Mutations in a nanobody against a PaaX-like central Cas2-like domain

The target is the Transcriptional repressor PaaX-like central Cas2-like domain-containing protein from Parcubacteria group, and the binder is a nanobody. Both chains are numbered sequentially from their first residue.

Target sequence: MLYRIDEIQLKKPTIWDKKWRLIMFDIPHNKKASRDALRAKLRQLDFYPLQKSVFVTPYPCEDEIDFIGSVFGVRSHILILSLPTFSEDGTWQNYFNLKKL

Starting nanobody sequence: QVQLQESGGGLVQAGESLRLSCAASGGTLSTYVSGWFRQAPGKEREFVASILAGGGSTYAMDFVKGRFTISRDNSKNTLYLQMNSLKPEDTAVYYCAAFEGWRVGNSPGYEGYWGQGTQVTVSS

Co-folded model of the target and the binder:
Amino acid sequence: MLYRIDEIQLKKPTIWDKKWRLIMFDIPHNKKASRDALRAKLRQLDFYPLQKSVFVTPYPCEDEIDFIGSVFGVRSHILILSLPTFSEDGTWQNYFNLKKL
Amino acid sequence: QVQLQESGGGLVQAGESLRLSCAASGGTLSTYVSGWFRQAPGKEREFVASILAGGGSTYAMDFVKGRFTISRDNSKNTLYLQMNSLKPEDTAVYYCAAFEGWRVGNSPGYEGYWGQGTQVTVSS
Repeated sequence: MLYRIDEIQLKKPTIWDKKWRLIMFDIPHNKKASRDALRAKLRQLDFYPLQKSVFVTPYPCEDEIDFIGSVFGVRSHILILSLPTFSEDGTWQNYFNLKKL
Repeated sequence: QVQLQESGGGLVQAGESLRLSCAASGGTLSTYVSGWFRQAPGKEREFVASILAGGGSTYAMDFVKGRFTISRDNSKNTLYLQMNSLKPEDTAVYYCAAFEGWRVGNSPGYEGYWGQGTQVTVSS
């Protein structure tokens, strides 16, 4: 499996597995350029920004985040937390169009 | 392999405050990503707040933001949740958890360390 940083895309399964993936990072000041690049890439991939260093997606992303973190040299500063869906996640579901009308 | 023990739960009136504690042993809490989860009767366990390893950046879910504050005291190896302006819908068992490494996998509950839980009951 080969990735290129400028071509990487998330797989978006048609059936949601009912899990959220929070991408959290604490990147030191001396790696500010890499931190900014990581944030820009996450926004480009349609991750929803909850805070400057916290993003969320409903899609599987572990391989993609691992690759991106390696390219930017910040892999050790990134955590992916997998959460089940919960009753107050409506804003997230709306952003990703997961609710049915 | 860290061991976690929560305390500080109880019965309070709406609008009051509680501080939950999570004492860690067998490991240094500041080397983990740690946080609080809660589970109300008949509902799934839900994420409340987290604090990152090292520098300790925090995140709290919107449904508690401004009311709950997560913190860690490294000298006491203890995680806290300050819960202000409590509402009846905050009634739940609160769990602390700690997760190793930069990658936690798809199921933090399977690879994380969890406390036994402490009951918080908020009456109107």

All structures and effects described here are computed, the effects from modelled interfaces, and none has been measured by experiment.

The first round combines G54R in CDR2 with G101L in CDR3. In the starting design, the baseline here, G54 has no steady contact with the target and G101 only grazes target L79. Under G54R + G101L, the interface with the target is predicted to become stronger, and both mutations enter the baseline. R54 now lies against target D26 and P28, and its backbone hydrogen-bonds to D26, while L101 rests on target H77. A likely reason is that two positions without side chains gain contact surface, though the round cannot divide the credit between them.

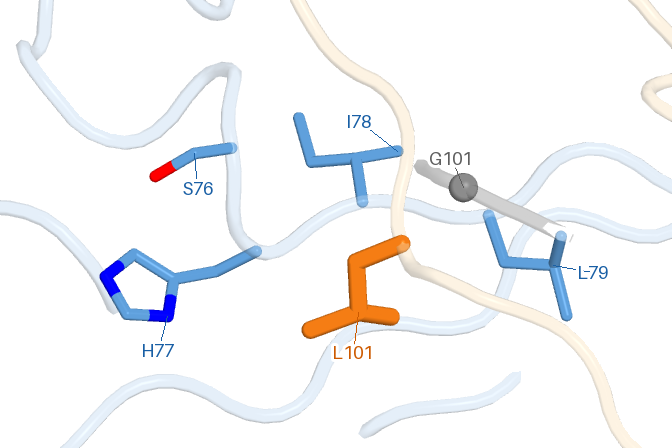
Close-up of G101L, with the old side chain in gray, the new one in orange and target residues S76, H77, I78 and L79 in blue. Throughout, dashed lines are the polar contacts of just the one model drawn; the text follows the consensus of the predictions, so the two can differ.

The next round joins T31N in CDR1, L52F in CDR2 and Y110F in CDR3. In the baseline, L52 sits against target D26, while T31 and Y110 make no steady contact. Swap in T31N + L52F + Y110F and the binder is predicted to bind about as well as the baseline, which stays as it is. F52 reaches target M24 and V54 as well as D26, but N31 still touches nothing steadily and F110 only brushes target P84. The wider contact of the larger aromatic ring apparently brings no net gain in this combination.

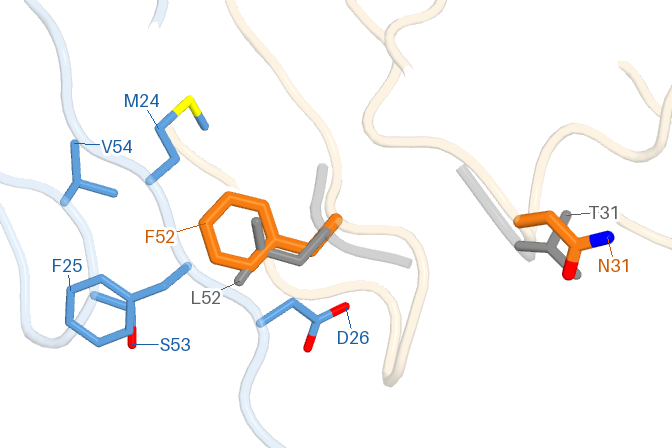
Close-up of L52F and T31N, with target residues M24, F25, D26, S53 and V54.

R54V returns to CDR2, where R54 lies against target D26 and P28 and its backbone hydrogen-bonds to D26. The mutation is predicted to render the binder neither more nor less potent at binding the target, to within a small margin, and the baseline keeps R54. V54 retains the backbone hydrogen bond and the contact with D26 but loses P28. The shorter side chain probably costs little because the backbone bond survives.

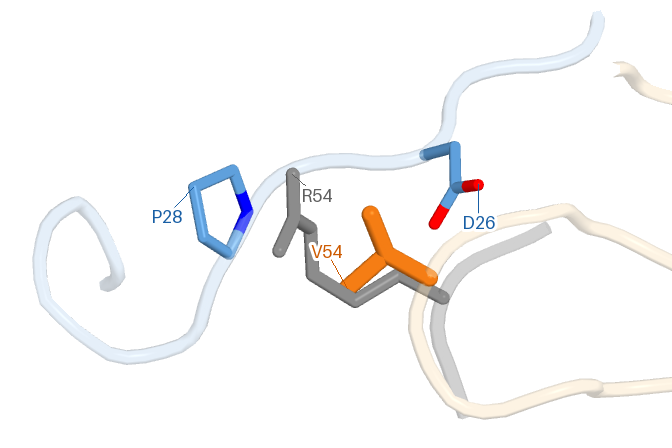
Close-up of R54V, with target residues D26 and P28.

S50G in CDR2 is paired with E100Q in CDR3. Both old residues are marginal: S50 lightly touches target M24, and E100 lightly touches target L79. Under S50G + E100Q, the interface with the target is predicted to become far weaker, so neither mutation is kept. The model no longer places the nanobody on the target with any confidence, and no new contacts can be read from it. The slight contacts of the old residues do not explain so large a loss, nor can it be assigned to either mutation.

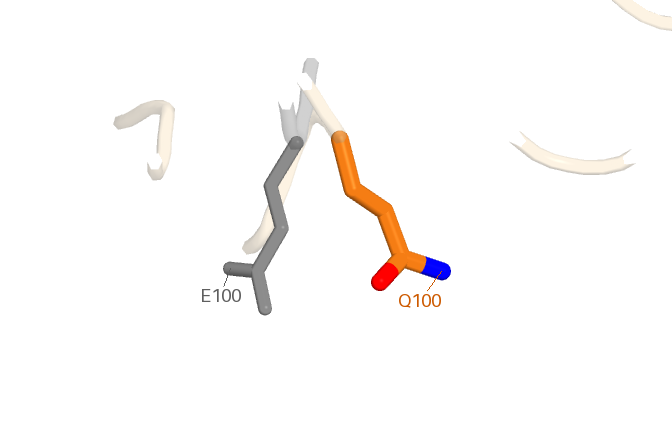
Close-up of E100Q, where no target residue is close enough to be drawn.

G105F puts a large aromatic side chain into CDR3, at a glycine that has no steady contact with the target. Swap in G105F and the binder is predicted to end up a weaker binder, and G105 stays in the baseline. For all its size, F105 only skims target I80. The bulky ring probably takes up room here without earning contact in return.

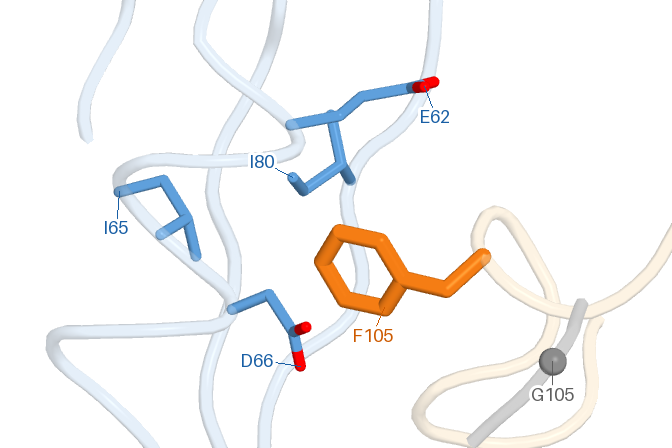
Close-up of G105F, with the old binder laid onto the new pose and target residues E62, I65, D66 and I80.

The following round changes two CDR2 residues, S50L and Y59W. In the baseline S50 just reaches target M24, while Y59 lies against target L50, Q51 and V54. S50L + Y59W is predicted to render the binder far less potent at binding the target, and the baseline is unchanged. L50 packs against M24, and W59 touches L22, L50, Q51 and W92 but gives up V54. Elsewhere, binder E44 loses target P84 and binder F47 loses target L22. The larger side chains may disturb the surrounding fit, although the two effects cannot be separated.

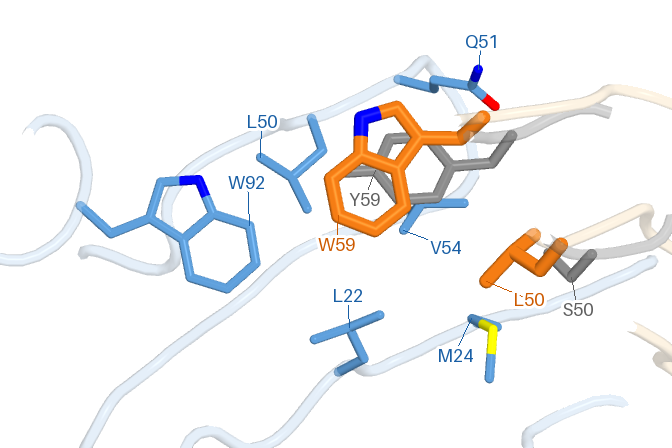
Close-up of Y59W and S50L, with target residues L22, M24, L50, Q51, V54 and W92.

V33Y in CDR1, R54W in CDR2 and G105D in CDR3 are tried together. V33 sits on target L79, R54 on D26 and P28, and G105 has no steady contact. Under V33Y + R54W + G105D, the interface with the target is predicted to become weaker, and all three old residues stay. Y33 adds contact with M24 and a side-chain hydrogen bond to the backbone of H77, but W54 merely grazes D26, and D105 is only lightly in touch with E62 and S82. The near loss of the contacts at position 54 may outweigh the gain at 33, but the round does not isolate either.

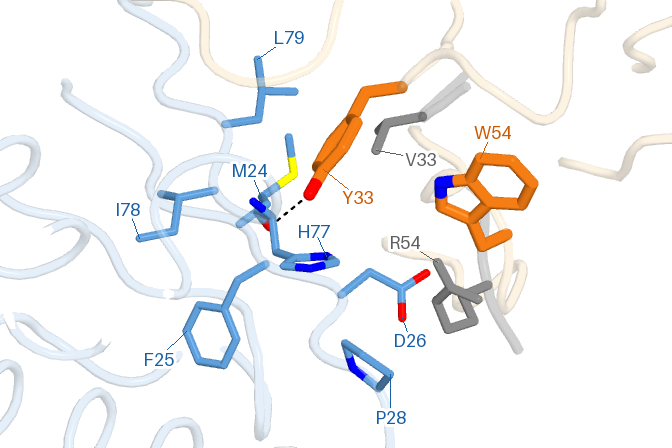
Close-up of V33Y and R54W, with target residues M24, F25, D26, P28, H77, I78 and L79.

V33F tests the CDR1 position alone, again starting from a valine that packs on target L79. Swap in V33F and the binder is predicted to end up a weaker binder, so V33 remains in the baseline. F33 touches more of the target, adding M24, F25 and D26 to L79. At the same time, binder L101 leaves H77, and W102 loses its backbone hydrogen bond with I78. The larger ring probably gains its own contacts at the expense of CDR3.

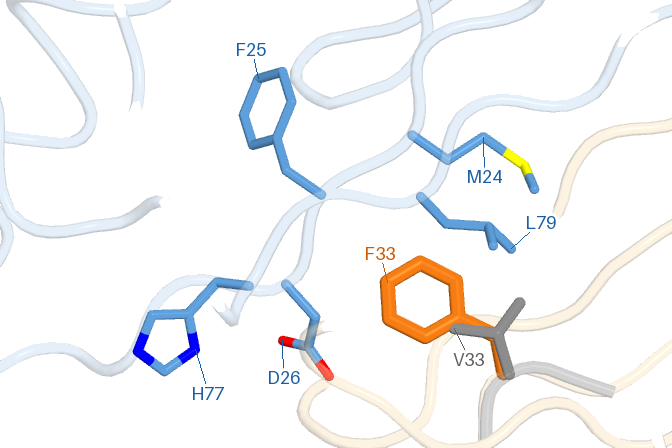
Close-up of V33F, with target residues M24, F25, D26, H77 and L79.

S50E and R54K are both in CDR2. S50 has its slight contact with target M24, and R54 holds D26 and P28. S50E + R54K is predicted to render the binder far less potent at binding the target, and the baseline stands. The model again finds no placement it can trust, so the new side chains cannot be assigned contacts. Lysine keeps the positive charge of arginine, so charge at position 54 does not explain the loss; the new negative charge at position 50, beside hydrophobic M24, is a possible cause.

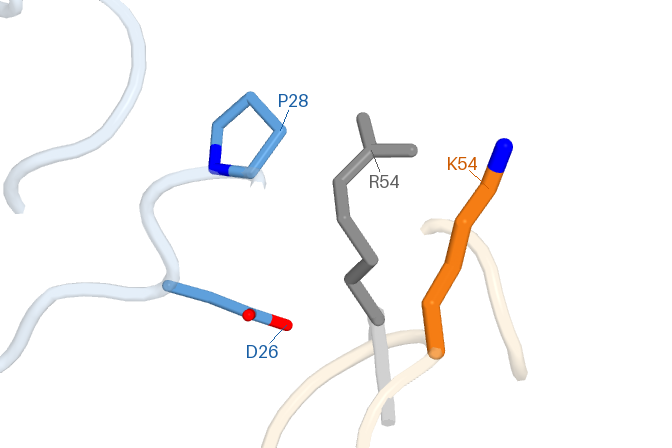
Close-up of R54K, with target residues D26 and P28.

G109Y adds an aromatic side chain late in CDR3, where G109 barely meets target I80. Under G109Y, the interface with the target is predicted to become neither clearly stronger nor clearly weaker, and G109 is retained. Y109 packs against E62, and L101 gains D26, but L52 loses D26 and W102 loses I65 and I80. The new contacts of the large ring seem to be offset by those lost around it.

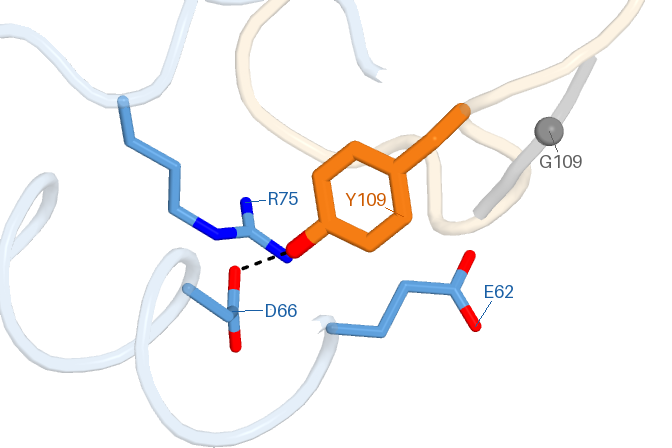
Close-up of G109Y, with the old binder laid onto the new pose and target residues E62, D66 and R75.

W102T and V104T place two small polar residues in CDR3. W102 is the busier of the old pair, lying against target E62, I65, D66 and I80 and sharing a backbone hydrogen bond with I78; V104 sits on R75. Swap in W102T + V104T and the binder is predicted to bind about as well as the baseline, which does not change. T102 and T104 make only light contacts, with R75 among them, while binder S50 gains M24 and N106 gains L79. Those gains may compensate, which suggests that the large tryptophan is less essential than its many contacts imply.

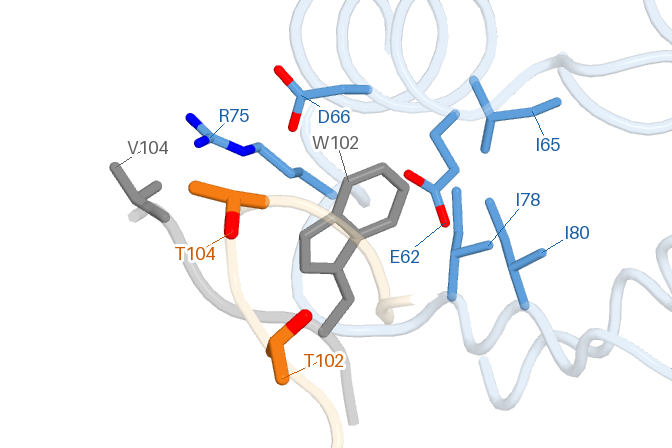
Close-up of W102T and V104T, with target residues E62, I65, D66, R75, I78 and I80.

R54E reverses the charge at the CDR2 position facing target D26 and P28. The mutation is predicted to render the binder neither more nor less potent at binding the target, within a narrow margin, and R54 stays. E54 keeps both contacts and the backbone hydrogen bond to D26, even though it brings two negative charges close together. As with valine, the retained backbone bond probably cushions the change of side chain.

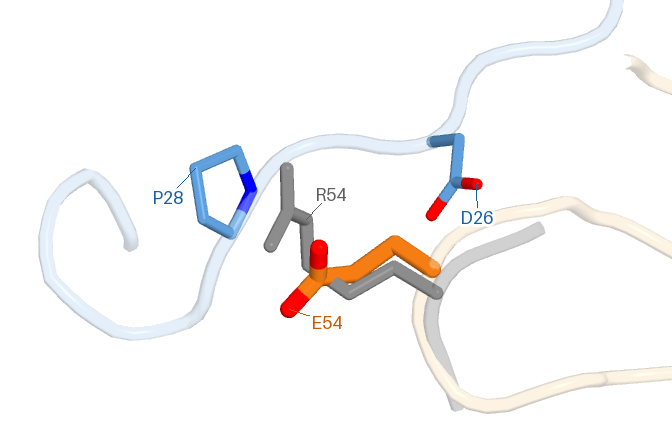
Close-up of R54E, with target residues D26 and P28.

Y59Q in CDR2 is combined with G109E in CDR3. Y59 packs on target L50, Q51 and V54, while G109 scarcely touches I80. Under Y59Q + G109E, the interface with the target is predicted to become weaker, and the baseline is kept. The whole pose shifts. E109 forms a salt bridge with R21 and a hydrogen bond to S82, though it also lies near the like-charged E62, while Q59 only grazes D26. Loss of the aromatic contact at 59 is a plausible reason, but the shift and the second mutation leave it unproven.

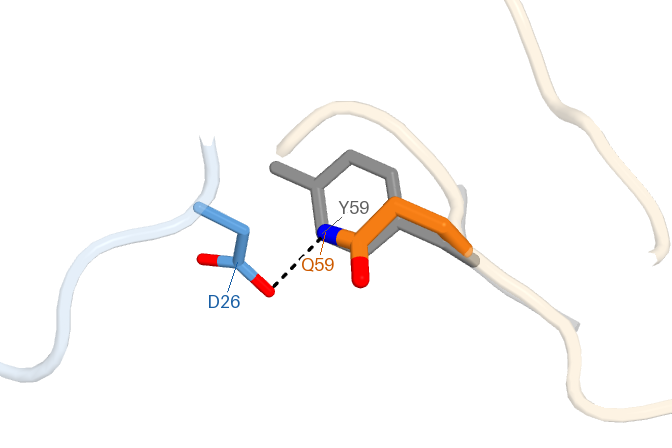
Close-up of Y59Q, with the old binder laid onto the new pose and target residue D26.

A53P changes a CDR2 residue whose backbone hydrogen-bonds to target D26. Swap in A53P and the binder is predicted to end up a stronger binder, and P53 joins the baseline. The hydrogen bond disappears, and P53 packs directly against D26 instead. Proline is also more rigid than alanine, which may help to hold the loop in shape, but the contacts alone do not settle the reason.

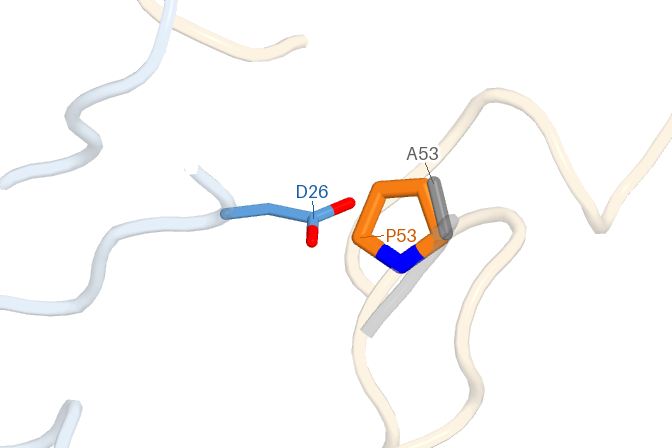
Close-up of A53P, with target residue D26.

L101Y, G109F and Y110L all fall in CDR3. L101 rests on target H77, whereas G109 and Y110 lightly touch I80 and S82. L101Y + G109F + Y110L is predicted to render the binder far less potent at binding the target, and the baseline is unchanged. Y101 moves to L79 and F109 packs on S82, but L110 has no steady contact. Binder E44, P53 and F99 also lose P84, D26 and L79 respectively. These losses suggest that the bulkier loop fits less well, without showing which mutation is responsible.

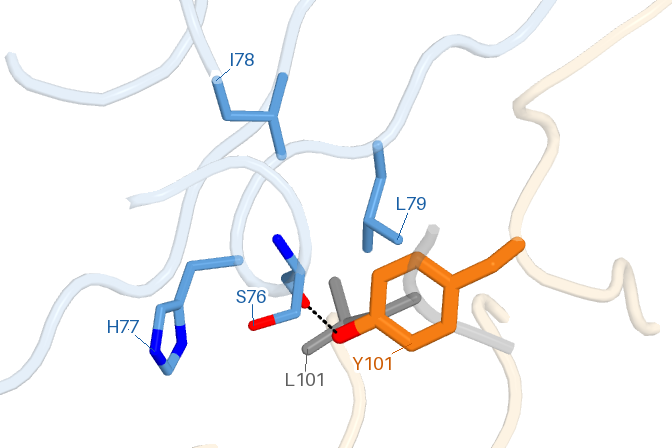
Close-up of L101Y, with target residues S76, H77, I78 and L79.

W102S, V104I and N106V rework the middle of CDR3. W102 packs on target E62, D66, R75 and I80 and shares a backbone hydrogen bond with I78; V104 just touches R75, and N106 has no steady contact. Under W102S + V104I + N106V, the interface with the target is predicted to become stronger, and all three mutations enter the baseline. S102 keeps only a small contact with S76, but I104 packs on E62, D66 and I80. V106 packs on L79 and L81, with backbone hydrogen bonds to I80 and S82. Hydrophobic side chains at 104 and 106 probably suit this leucine- and isoleucine-rich strand, though the three effects remain joined.

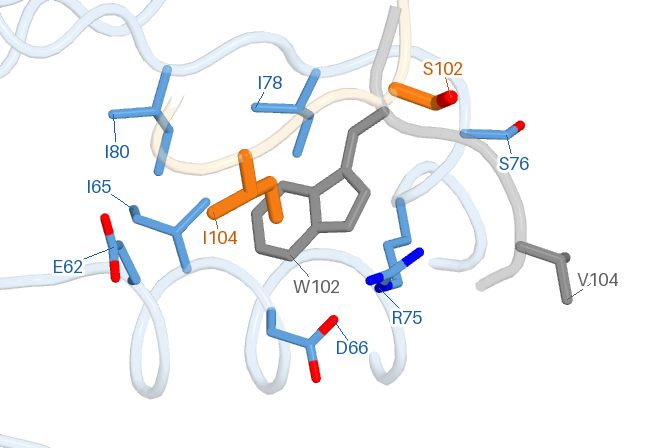
Close-up of W102S and V104I, with target residues E62, I65, D66, R75, S76, I78 and I80.

G55S adds a small polar side chain in CDR2, where G55 barely touches target D26. Swap in G55S and the binder is predicted to end up a stronger binder, and S55 is carried into the baseline. S55 hydrogen-bonds to D26 through both its backbone and its side chain. A hydroxyl group is a natural partner for the acidic D26, which probably accounts for the gain.

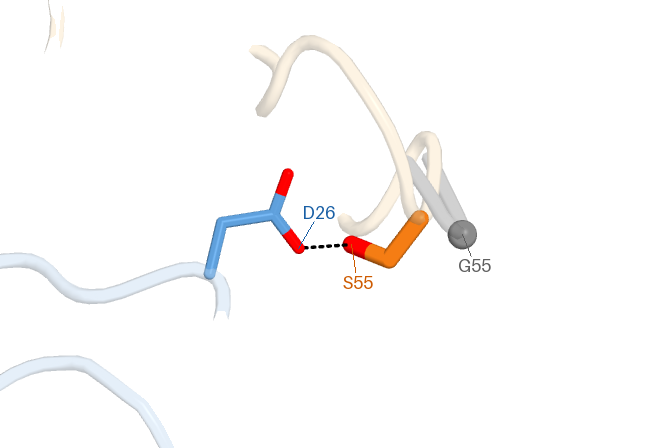
Close-up of G55S, with target residue D26.

The best design overall is this last baseline, which carries A53P, G54R, G55S, G101L, W102S, V104I and N106V and is predicted to bind far better than the starting nanobody.

Final nanobody sequence: QVQLQESGGGLVQAGESLRLSCAASGGTLSTYVSGWFRQAPGKEREFVASILPRSGSTYAMDFVKGRFTISRDNSKNTLYLQMNSLKPEDTAVYYCAAFELSRIGVSPGYEGYWGQGTQVTVSS

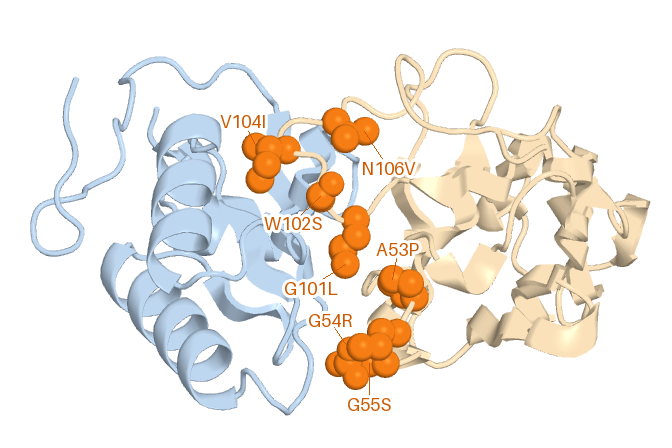
The whole final complex, with the target in pale blue, the binder in pale orange and the side chains that differ from the start as orange spheres.

For this target, the predictions favor a CDR2 tip that fits closely around D26. P53 and S55 each help when tested alone. R54 forms a salt bridge with D26 in the final model, yet valine and glutamate do about as well there in an earlier baseline, so its charge is not a firm requirement. Y59 is best left as an aromatic residue over L50, Q51 and V54: the rounds that replace it with tryptophan or glutamine both lose, though each includes a second mutation. Every round that changes S50 does far worse, again always in company, so a small serine is the cautious choice.

Along the target strand from I78 to L83, the predictions favor modest hydrophobic side chains: V33, L101, I104 and V106. Phenylalanine at 33 is worse on its own, and I104 and V106 are supported only as part of a joint change. Position 102 does not need its tryptophan, since small polar residues are tolerated or better in combination. G105 should stay free of a side chain, as phenylalanine alone and aspartate in a group both lose. At 109, tyrosine is neutral, while glutamate and phenylalanine appear only in losing combinations. Framework residues F47, M61 and F63 cover L22, L83, F86 and W92 in the final model; they are never varied, so keeping them is prudent rather than proven. Above all, extra contact from a larger side chain is no guarantee of a better predicted interface if neighboring contacts are lost.